Scientist: A tryptophan juts from a helix at this site on a VCBS repeat-containing protein from Hyphomicrobiales.

The target is: MTIFTLALAWTPVEARTKAAAWVVKEQIAEACDGGRGTIDPVGVIERDLDGDGKSDLILSHDAIFCGDGRFGRSMFCGAQVCSVIFYVRRGGLLKKVGEVLGGGVTIGEGRRPPISMYGHGGQSVSVKWNGKAFE

The starting 86-residue minibinder is: MSKVRYKVTNPFGIDENGNKVTMKEPVIFEADEDIEFEESDFVSFKYDDDDYGDIPAIAFTDLKTGKRYKAKYSDIEPIESVEEAQ

Here is the predicted structure of the unmutated complex.
């Protein structure tokens, strides 16, 4: 069953913390106009991003696949780049603190790690927590 | 002892005719700092007023009036410190 193999690659990583699970559910629903969808685990990065020791979240819409699936991309995707949303944990909740357009998100090492992606026109972009926001 | 107040923008409820009513005024509720929201019944709402389809919502009780409301997870934020509440 090829679906079972794909499910093994997908199912265990919808979200690891309950706060991230809520954020992921909400973003898939909005991306897919209330229809069903899934997210590739590479688009859900839980890491301490602002250096406070608590897990934060990066959510990439380029990893969301909507419903009936054959070309069902998030409605927040353009031709080459999609919404990338940054959340920091506050009071047990994940709060949105930034949004950019990008793709191919990767994360470096260390406290307040650099976050790399491709932007419009294919140029590389790197952002990092500066104390108030990701820039 | 670890209670936190949460501020909710755009809370909504169901009126006596079964219609969704979105409140303009923020609502405050109180819960544990490590709040774990249980999934309530799915409700349809959208960003501005019309249904967007079935989007998960969180139910809570208005601290001031005891009325029950629902909201999107993204419309809930913690209020800083107990000092603000005192």
């Amino acid at each position: 069953m090829t679906i079972f193999t794909l499910a093994l690659a997908w199912t265990p990583v919808e979200a690891r913390t309950k706060a991230a699970a809520w954020v992921v559910k909400e973003q898939i629903a909005e991306a897919c106009d209330g229809g069903r969808g899934t997210i590739d685990p590479v688009g859900v990065i839980e890491r301490d991003l602002d250096g406070d020791g608590k897990s934060d979240l990066i959510l990439s819409h380029d990893a969301i696949f909507c419903g009936d699936g054959r070309f069902g991309r998030s409605m927040f995707c353009g031709a080459q780049v999609c919404s990338v949303i940054f959340y920091v944990r506050r009071g047990g909740l994940l709060k949105k603190v930034g949004e950019v357009l990008g793709g191919g998100v990767t994360i470096g090492e260390g406290r307040r790690p650099p976050i790399s992606m491709y932007g419009h026109g294919g140029q590389s972009v790197s952002v990092k927590w500066n104390g108030k926001a990701f820039e | 002892m670890s209670k936190v107040r949460y501020k909710v923008t755009n809370p909504f409820g169901i009126d006596e005719n079964g219609n969704k009513v979105t409140m303009k005024e923020p609502v405050i509720f109180e819960a544990d700092e490590d709040i774990e929201f249980e999934e309530s019944d799915f409700v349809s709402f959208k960003y501005d007023d019309d249904d967007y389809g079935d989007i998960p919502a969180i139910a809570f009780t208005d601290l001031k009036t005891g009325k029950r409301y629902k909201a999107k997870y993204s419309d809930i934020e913690p209020i800083e410190s107990v000092e603000e509440a005192q």

How do they meet?

Colleague: The structures and all effects on binding are computed, not measured. That tryptophan, Trp22, touches binder Phe37, Glu39, Pro56, Ile58 and Tyr73. Its helix also presents Lys18, Lys25, Glu26 and Glu30, and a nearby target strand carries Leu93 to Lys95. Each round is compared with the incumbent, the best design so far.

Scientist: Does E36V/E38Q/K72R damage the interface?

Colleague: Yes, binding is predicted to suffer badly. In the incumbent, loop residues Glu36 and Lys72 form salt bridges with target Lys18 and Glu30, respectively, while Glu38 grazes Trp22. Valine cannot keep its bridge, but the variant has no reliable placement, so blame is uncertain.

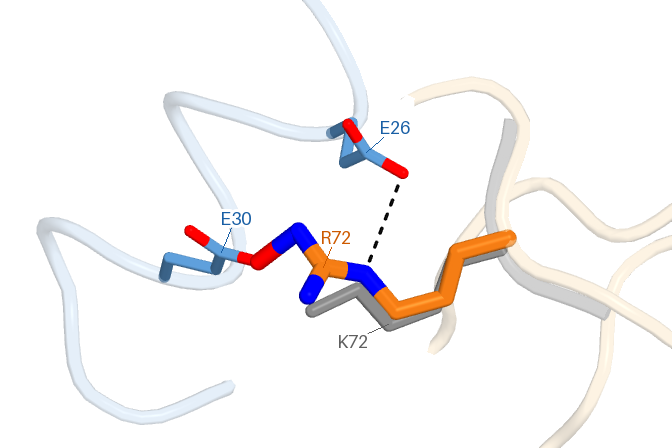
K72R is shown near target Glu26 and Glu30, with the old side chain gray, the new one orange and target residues blue. The close-ups each come from a single predicted structure, whose polar contacts are dashed; the discussion ignores those that don't recur across predictions.

Scientist: Does predicted binding get worse or better with F37D/E39R/S74N?

Colleague: Much worse, most likely, with no dependable pose. These loop replacements may put charge where Phe37 rests on target Trp22 and Leu93, turn Glu39's attraction to target Lys25 into repulsion, and disturb Ser74's hydrogen bonds to target Glu26.

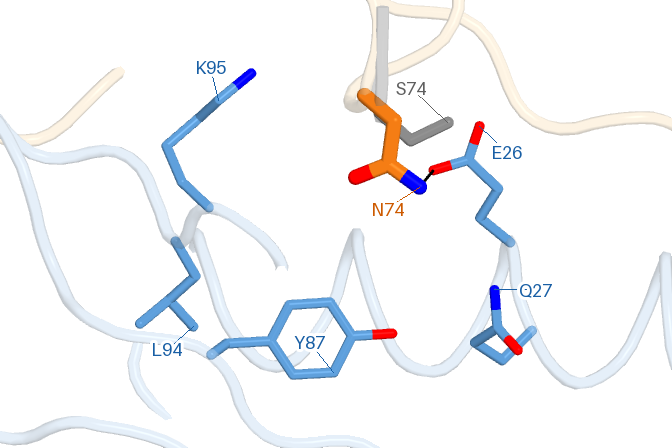
S74N is shown near target Glu26 and Lys95.

Scientist: What is your estimate for E38K/Y73E/E80F?

Colleague: It weakens binding greatly, by this estimate, and leaves the pose unresolved. The binder's loop residue Tyr73 nestles among target Ala19, Trp22, Val23 and Leu93, a nonpolar patch that probably suits glutamate poorly. Glu38 and Glu80 make little or no contact, though their replacements could contribute.

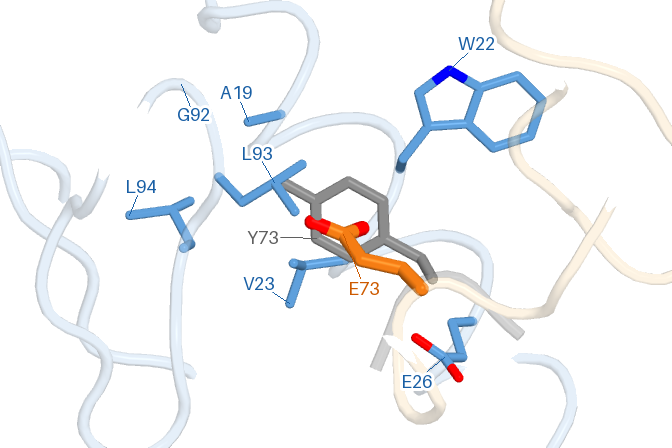
Y73E is shown among target Ala19, Trp22, Val23 and Leu93.

Scientist: Is Y73F predicted to be worth synthesizing for tighter binding?

Colleague: No, it is predicted to bind worse. Phenylalanine keeps the ring but lacks the hydroxyl that can hydrogen-bond to target Leu94's backbone. No trustworthy pose emerges, suggesting that the ring alone is insufficient.

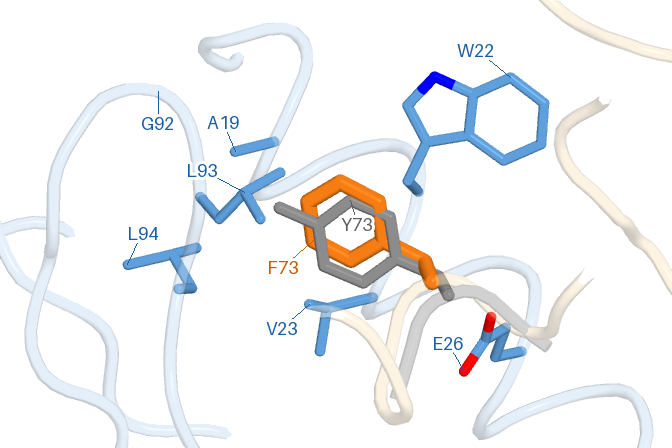
Y73F is shown near target Trp22 and Leu94.

Scientist: Would E36V/Y47L/Y73L harm the interface?

Colleague: Yes, binding is expected to suffer severely, and the placement is uncertain. The binder gives up both Glu36's charge opposite target Lys18 and Tyr73's ring and hydroxyl. Tyr47, on a strand, has no consistent contact to lose.

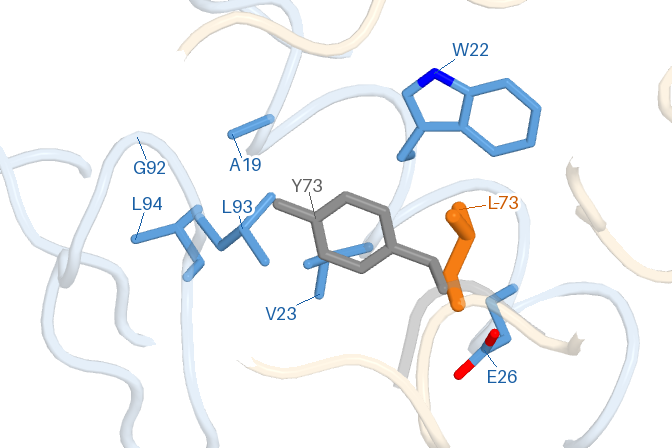
Y73L is laid onto the earlier design's pose near target Trp22 and Leu93.

Scientist: Is Y73L alone better or worse?

Colleague: Worse, the prediction says, again without a settled pose. Leucine is nonpolar, but presumably cannot fill tyrosine's space, and its side chain cannot hydrogen-bond to target Leu94. The previous round's larger drop suggests that its other replacements add harm.

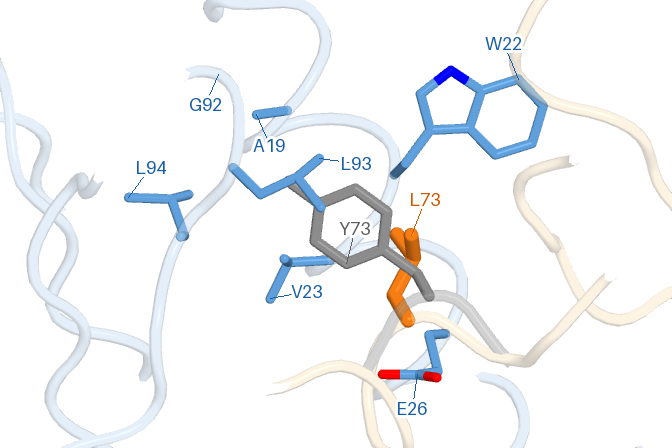
Y73L is shown near target Val23 and Leu94.

Scientist: Does P78E strengthen, weaken or preserve predicted binding?

Colleague: It strengthens binding, by this estimate, and joins the incumbent. The binder's strand residue Pro78 lies against target Arg90 and Gly91, whereas glutamate hydrogen-bonds to target Gly92's backbone. That bond may outweigh losses elsewhere: Pro56's contact with target Trp22, and both Lys72's packing and Tyr73's backbone bond with target Glu26.

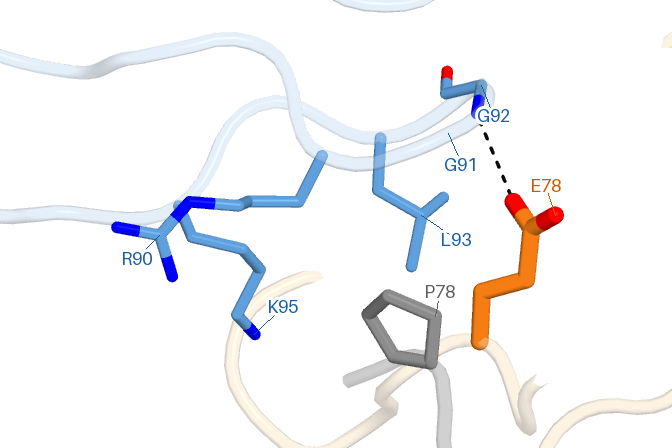
P78E is shown near target Arg90, Gly91 and Gly92.

Scientist: Is F37Y/D54N worth making?

Colleague: No, it is expected to bind far worse. Binder Tyr37 keeps target Trp22 but loses Leu93, perhaps because the added hydroxyl fits poorly. Strand position 54 only brushes target Ala29 and Gly34 either way. Tyr73 regains its backbone bond, but Ile76 loses its own to target Lys95, and Glu39 slips off Trp22.

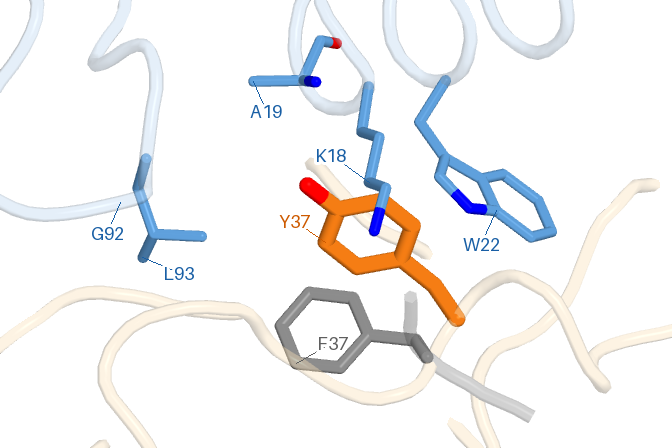
F37Y is shown near target Trp22 and Leu93.

Scientist: Does F42Q/K72R/S74D damage the interface?

Colleague: Yes, modelled binding suffers greatly, with no credible pose. Aspartate would set a negative charge beside target Glu26, which accepts hydrogen bonds from Ser74. Repulsion is plausible, though arginine could also alter the bridge to target Glu30. Loop residue Phe42 only skims target Ala29.

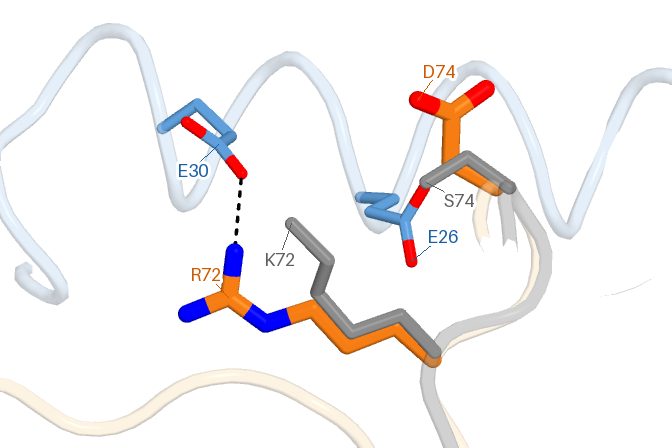
S74D and K72R are shown near target Glu26 and Glu30.

Scientist: Is computed binding better or worse with A57S/Y73Q/S81E?

Colleague: Far worse, most likely, and the binder cannot be placed reliably. Ala57 scarcely reaches target Trp22 and Ser81 has no regular partner, so I suspect the exchange of Tyr73's ring for a flexible, polar glutamine.

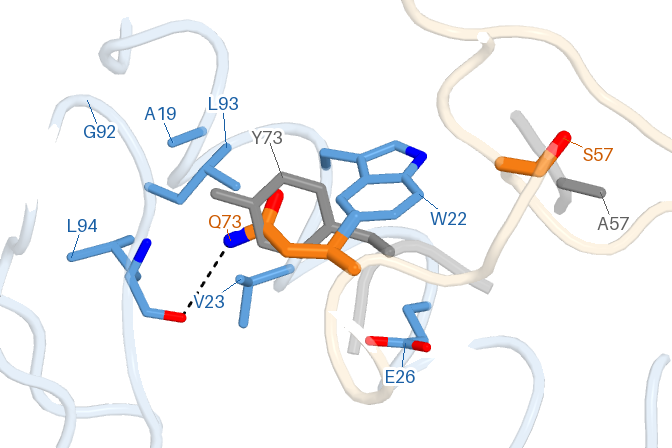
Y73Q and A57S are shown near target Trp22 and Leu93.

Scientist: How do you estimate F12E/E38A/Y73L affects binding?

Colleague: It weakens it sharply, by this estimate, leaving no clear pose. Y73L is already unfavorable alone. Binder Phe12 and Glu38 have no lasting target contacts, so contacts cannot explain any further cost.

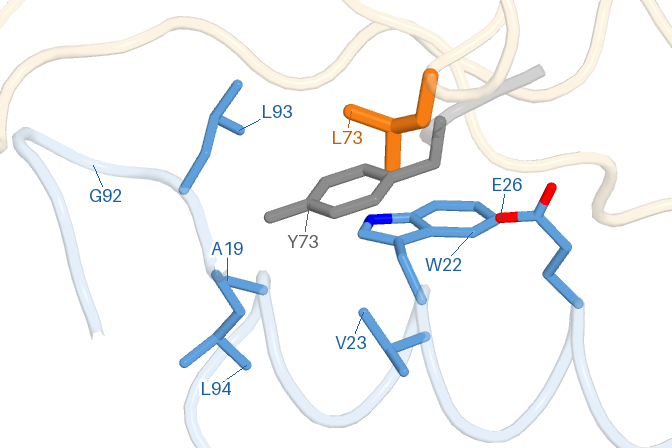
Y73L is shown near target Ala19 and Trp22.

Scientist: Would S74Y be worth synthesizing?

Colleague: No, it is predicted to bind much worse. Binder Ser74 hydrogen-bonds to target Glu26 through both side chain and backbone, while tyrosine hardly touches it. Although Tyr73 recovers its backbone bond there, the bulky ring apparently cannot reproduce serine's close fit.

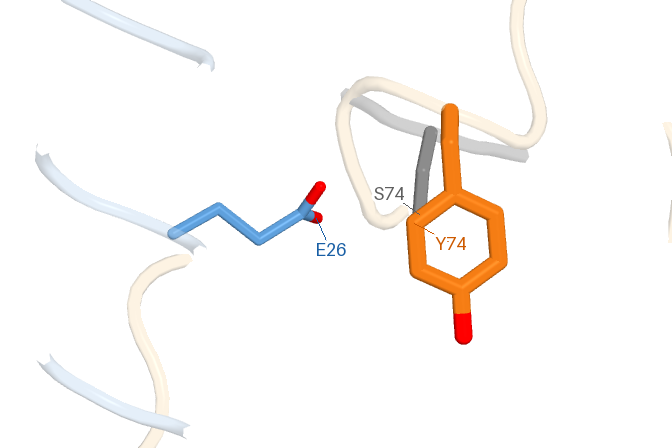
S74Y is shown beside target Glu26.

Scientist: Does F37I/E39N/Y73L hurt the interface?

Colleague: Yes, binding is expected to suffer heavily. All three loop positions touch target Trp22 in the incumbent, and the replacements remove two aromatic rings and the charge that pairs with target Lys25. The pose is uncertain, and their effects cannot be separated.

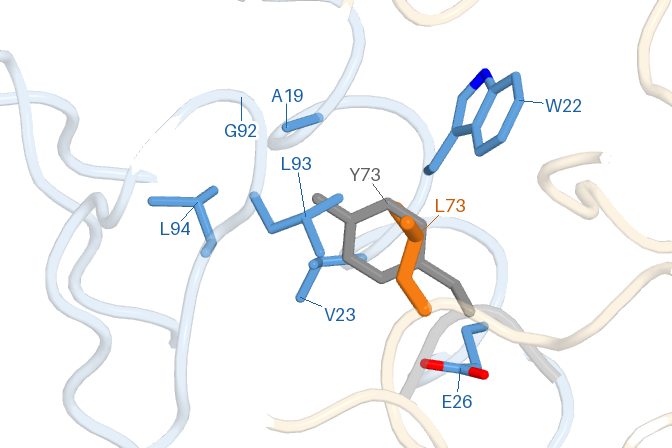
Y73L is shown near target Trp22 and Leu93.

Scientist: Does modelled binding get worse or better with F12Y/F42P/G53I?

Colleague: Better, most likely, so all three enter the incumbent. On a binder strand, Ile53 reaches target Asp33 where glycine has no steady contact; neither Tyr12 nor Pro42 engages the target consistently. Binder Glu36 gains a hydrogen bond to target Trp22 and Tyr47 meets target Phe76, although Pro56 leaves target Glu26 and Asp51 nears the like-charged Asp33. Extra packing may help, but no replacement is isolated.

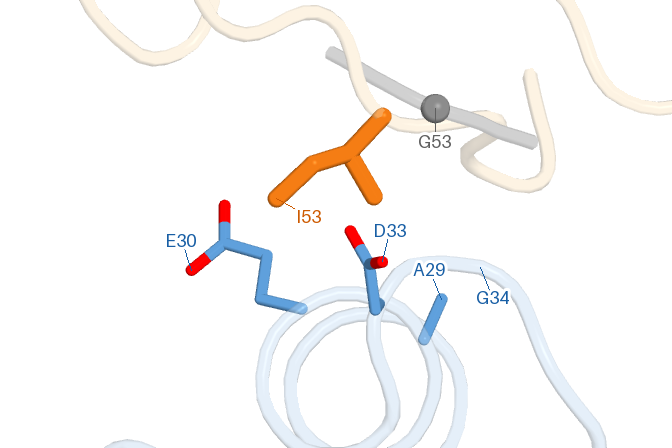
G53I is shown near target Asp33 and Gly34.

Scientist: What is your estimate for D41E/D75N/S81T?

Colleague: It strengthens binding, by this estimate, and all three are kept. Binder loop positions 41 and 75 and strand position 81 lack stable target contacts before and after, and Glu36's bond to Trp22 disappears. The contacts do not explain this gain.

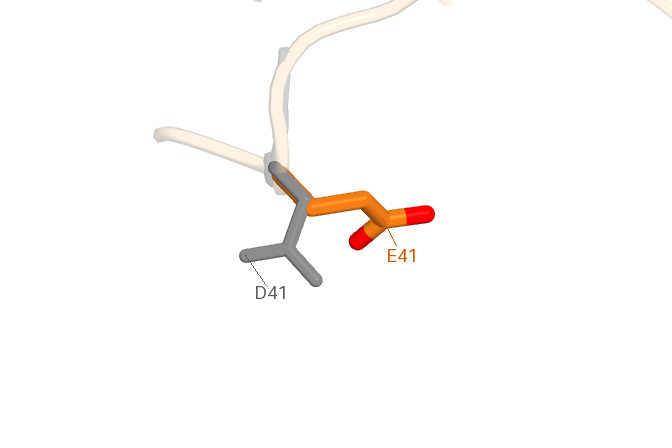
D41E is shown with no target residue close enough to draw.

Scientist: Is I53K/I76F expected to be worth making for tighter binding?

Colleague: Yes, it is predicted to bind better, and it becomes the incumbent. Binder Lys53 keeps the packing against target Asp33 and adds a salt bridge. The binder's strand residue Phe76 retains the backbone bond to target Lys95 but loses isoleucine's contact with Leu93. Binder Tyr47 trades target Met75 and Phe76 for packing and a hydrogen bond with Glu30, while target Lys18 gains a bridge to Glu36 and loses a bond to binder Asp34's backbone. Charge pairing plausibly helps, though either replacement could be responsible.

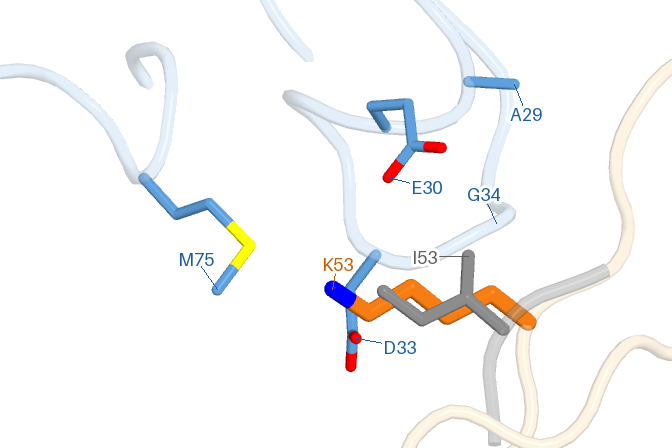
I53K is shown near target Glu30 and Asp33.

Scientist: Which design is best overall?

Colleague: The one carrying F12Y/D41E/F42P/G53K/D75N/I76F/P78E/S81T, which has a confidently modelled interface and is predicted to bind far better than the start.

Its sequence is: MSKVRYKVTNPYGIDENGNKVTMKEPVIFEADEDIEFEESEPVSFKYDDDDYKDIPAIAFTDLKTGKRYKAKYSNFEEIETVEEAQ

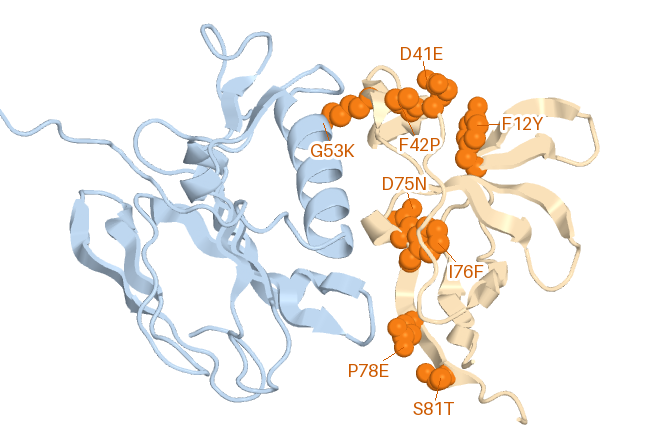
The final complex is shown with the target pale blue, the binder pale orange and side chains that differ from the start as orange spheres.

Scientist: What does this target want from a binder?

Colleague: The predictions favor aromatic cover for target Trp22 and Leu93: tyrosine at binder position 73, which also bonds to target Leu94, and, less directly tested, phenylalanine at 37. They favor a small hydrogen-bond donor, serine, at 74 facing target Glu26, and glutamate over proline at 78 beside target Gly92.

Around that core, the favored design pairs binder Glu36, Glu39, Lys53 and Lys72 with target Lys18, Lys25, Asp33 and Glu30, respectively, though no bridge is tested alone. The predictions argue against removing Tyr73's ring or hydroxyl, against bulk at 74 and, from combined replacements only, against negative charge at 37, 73 or 74.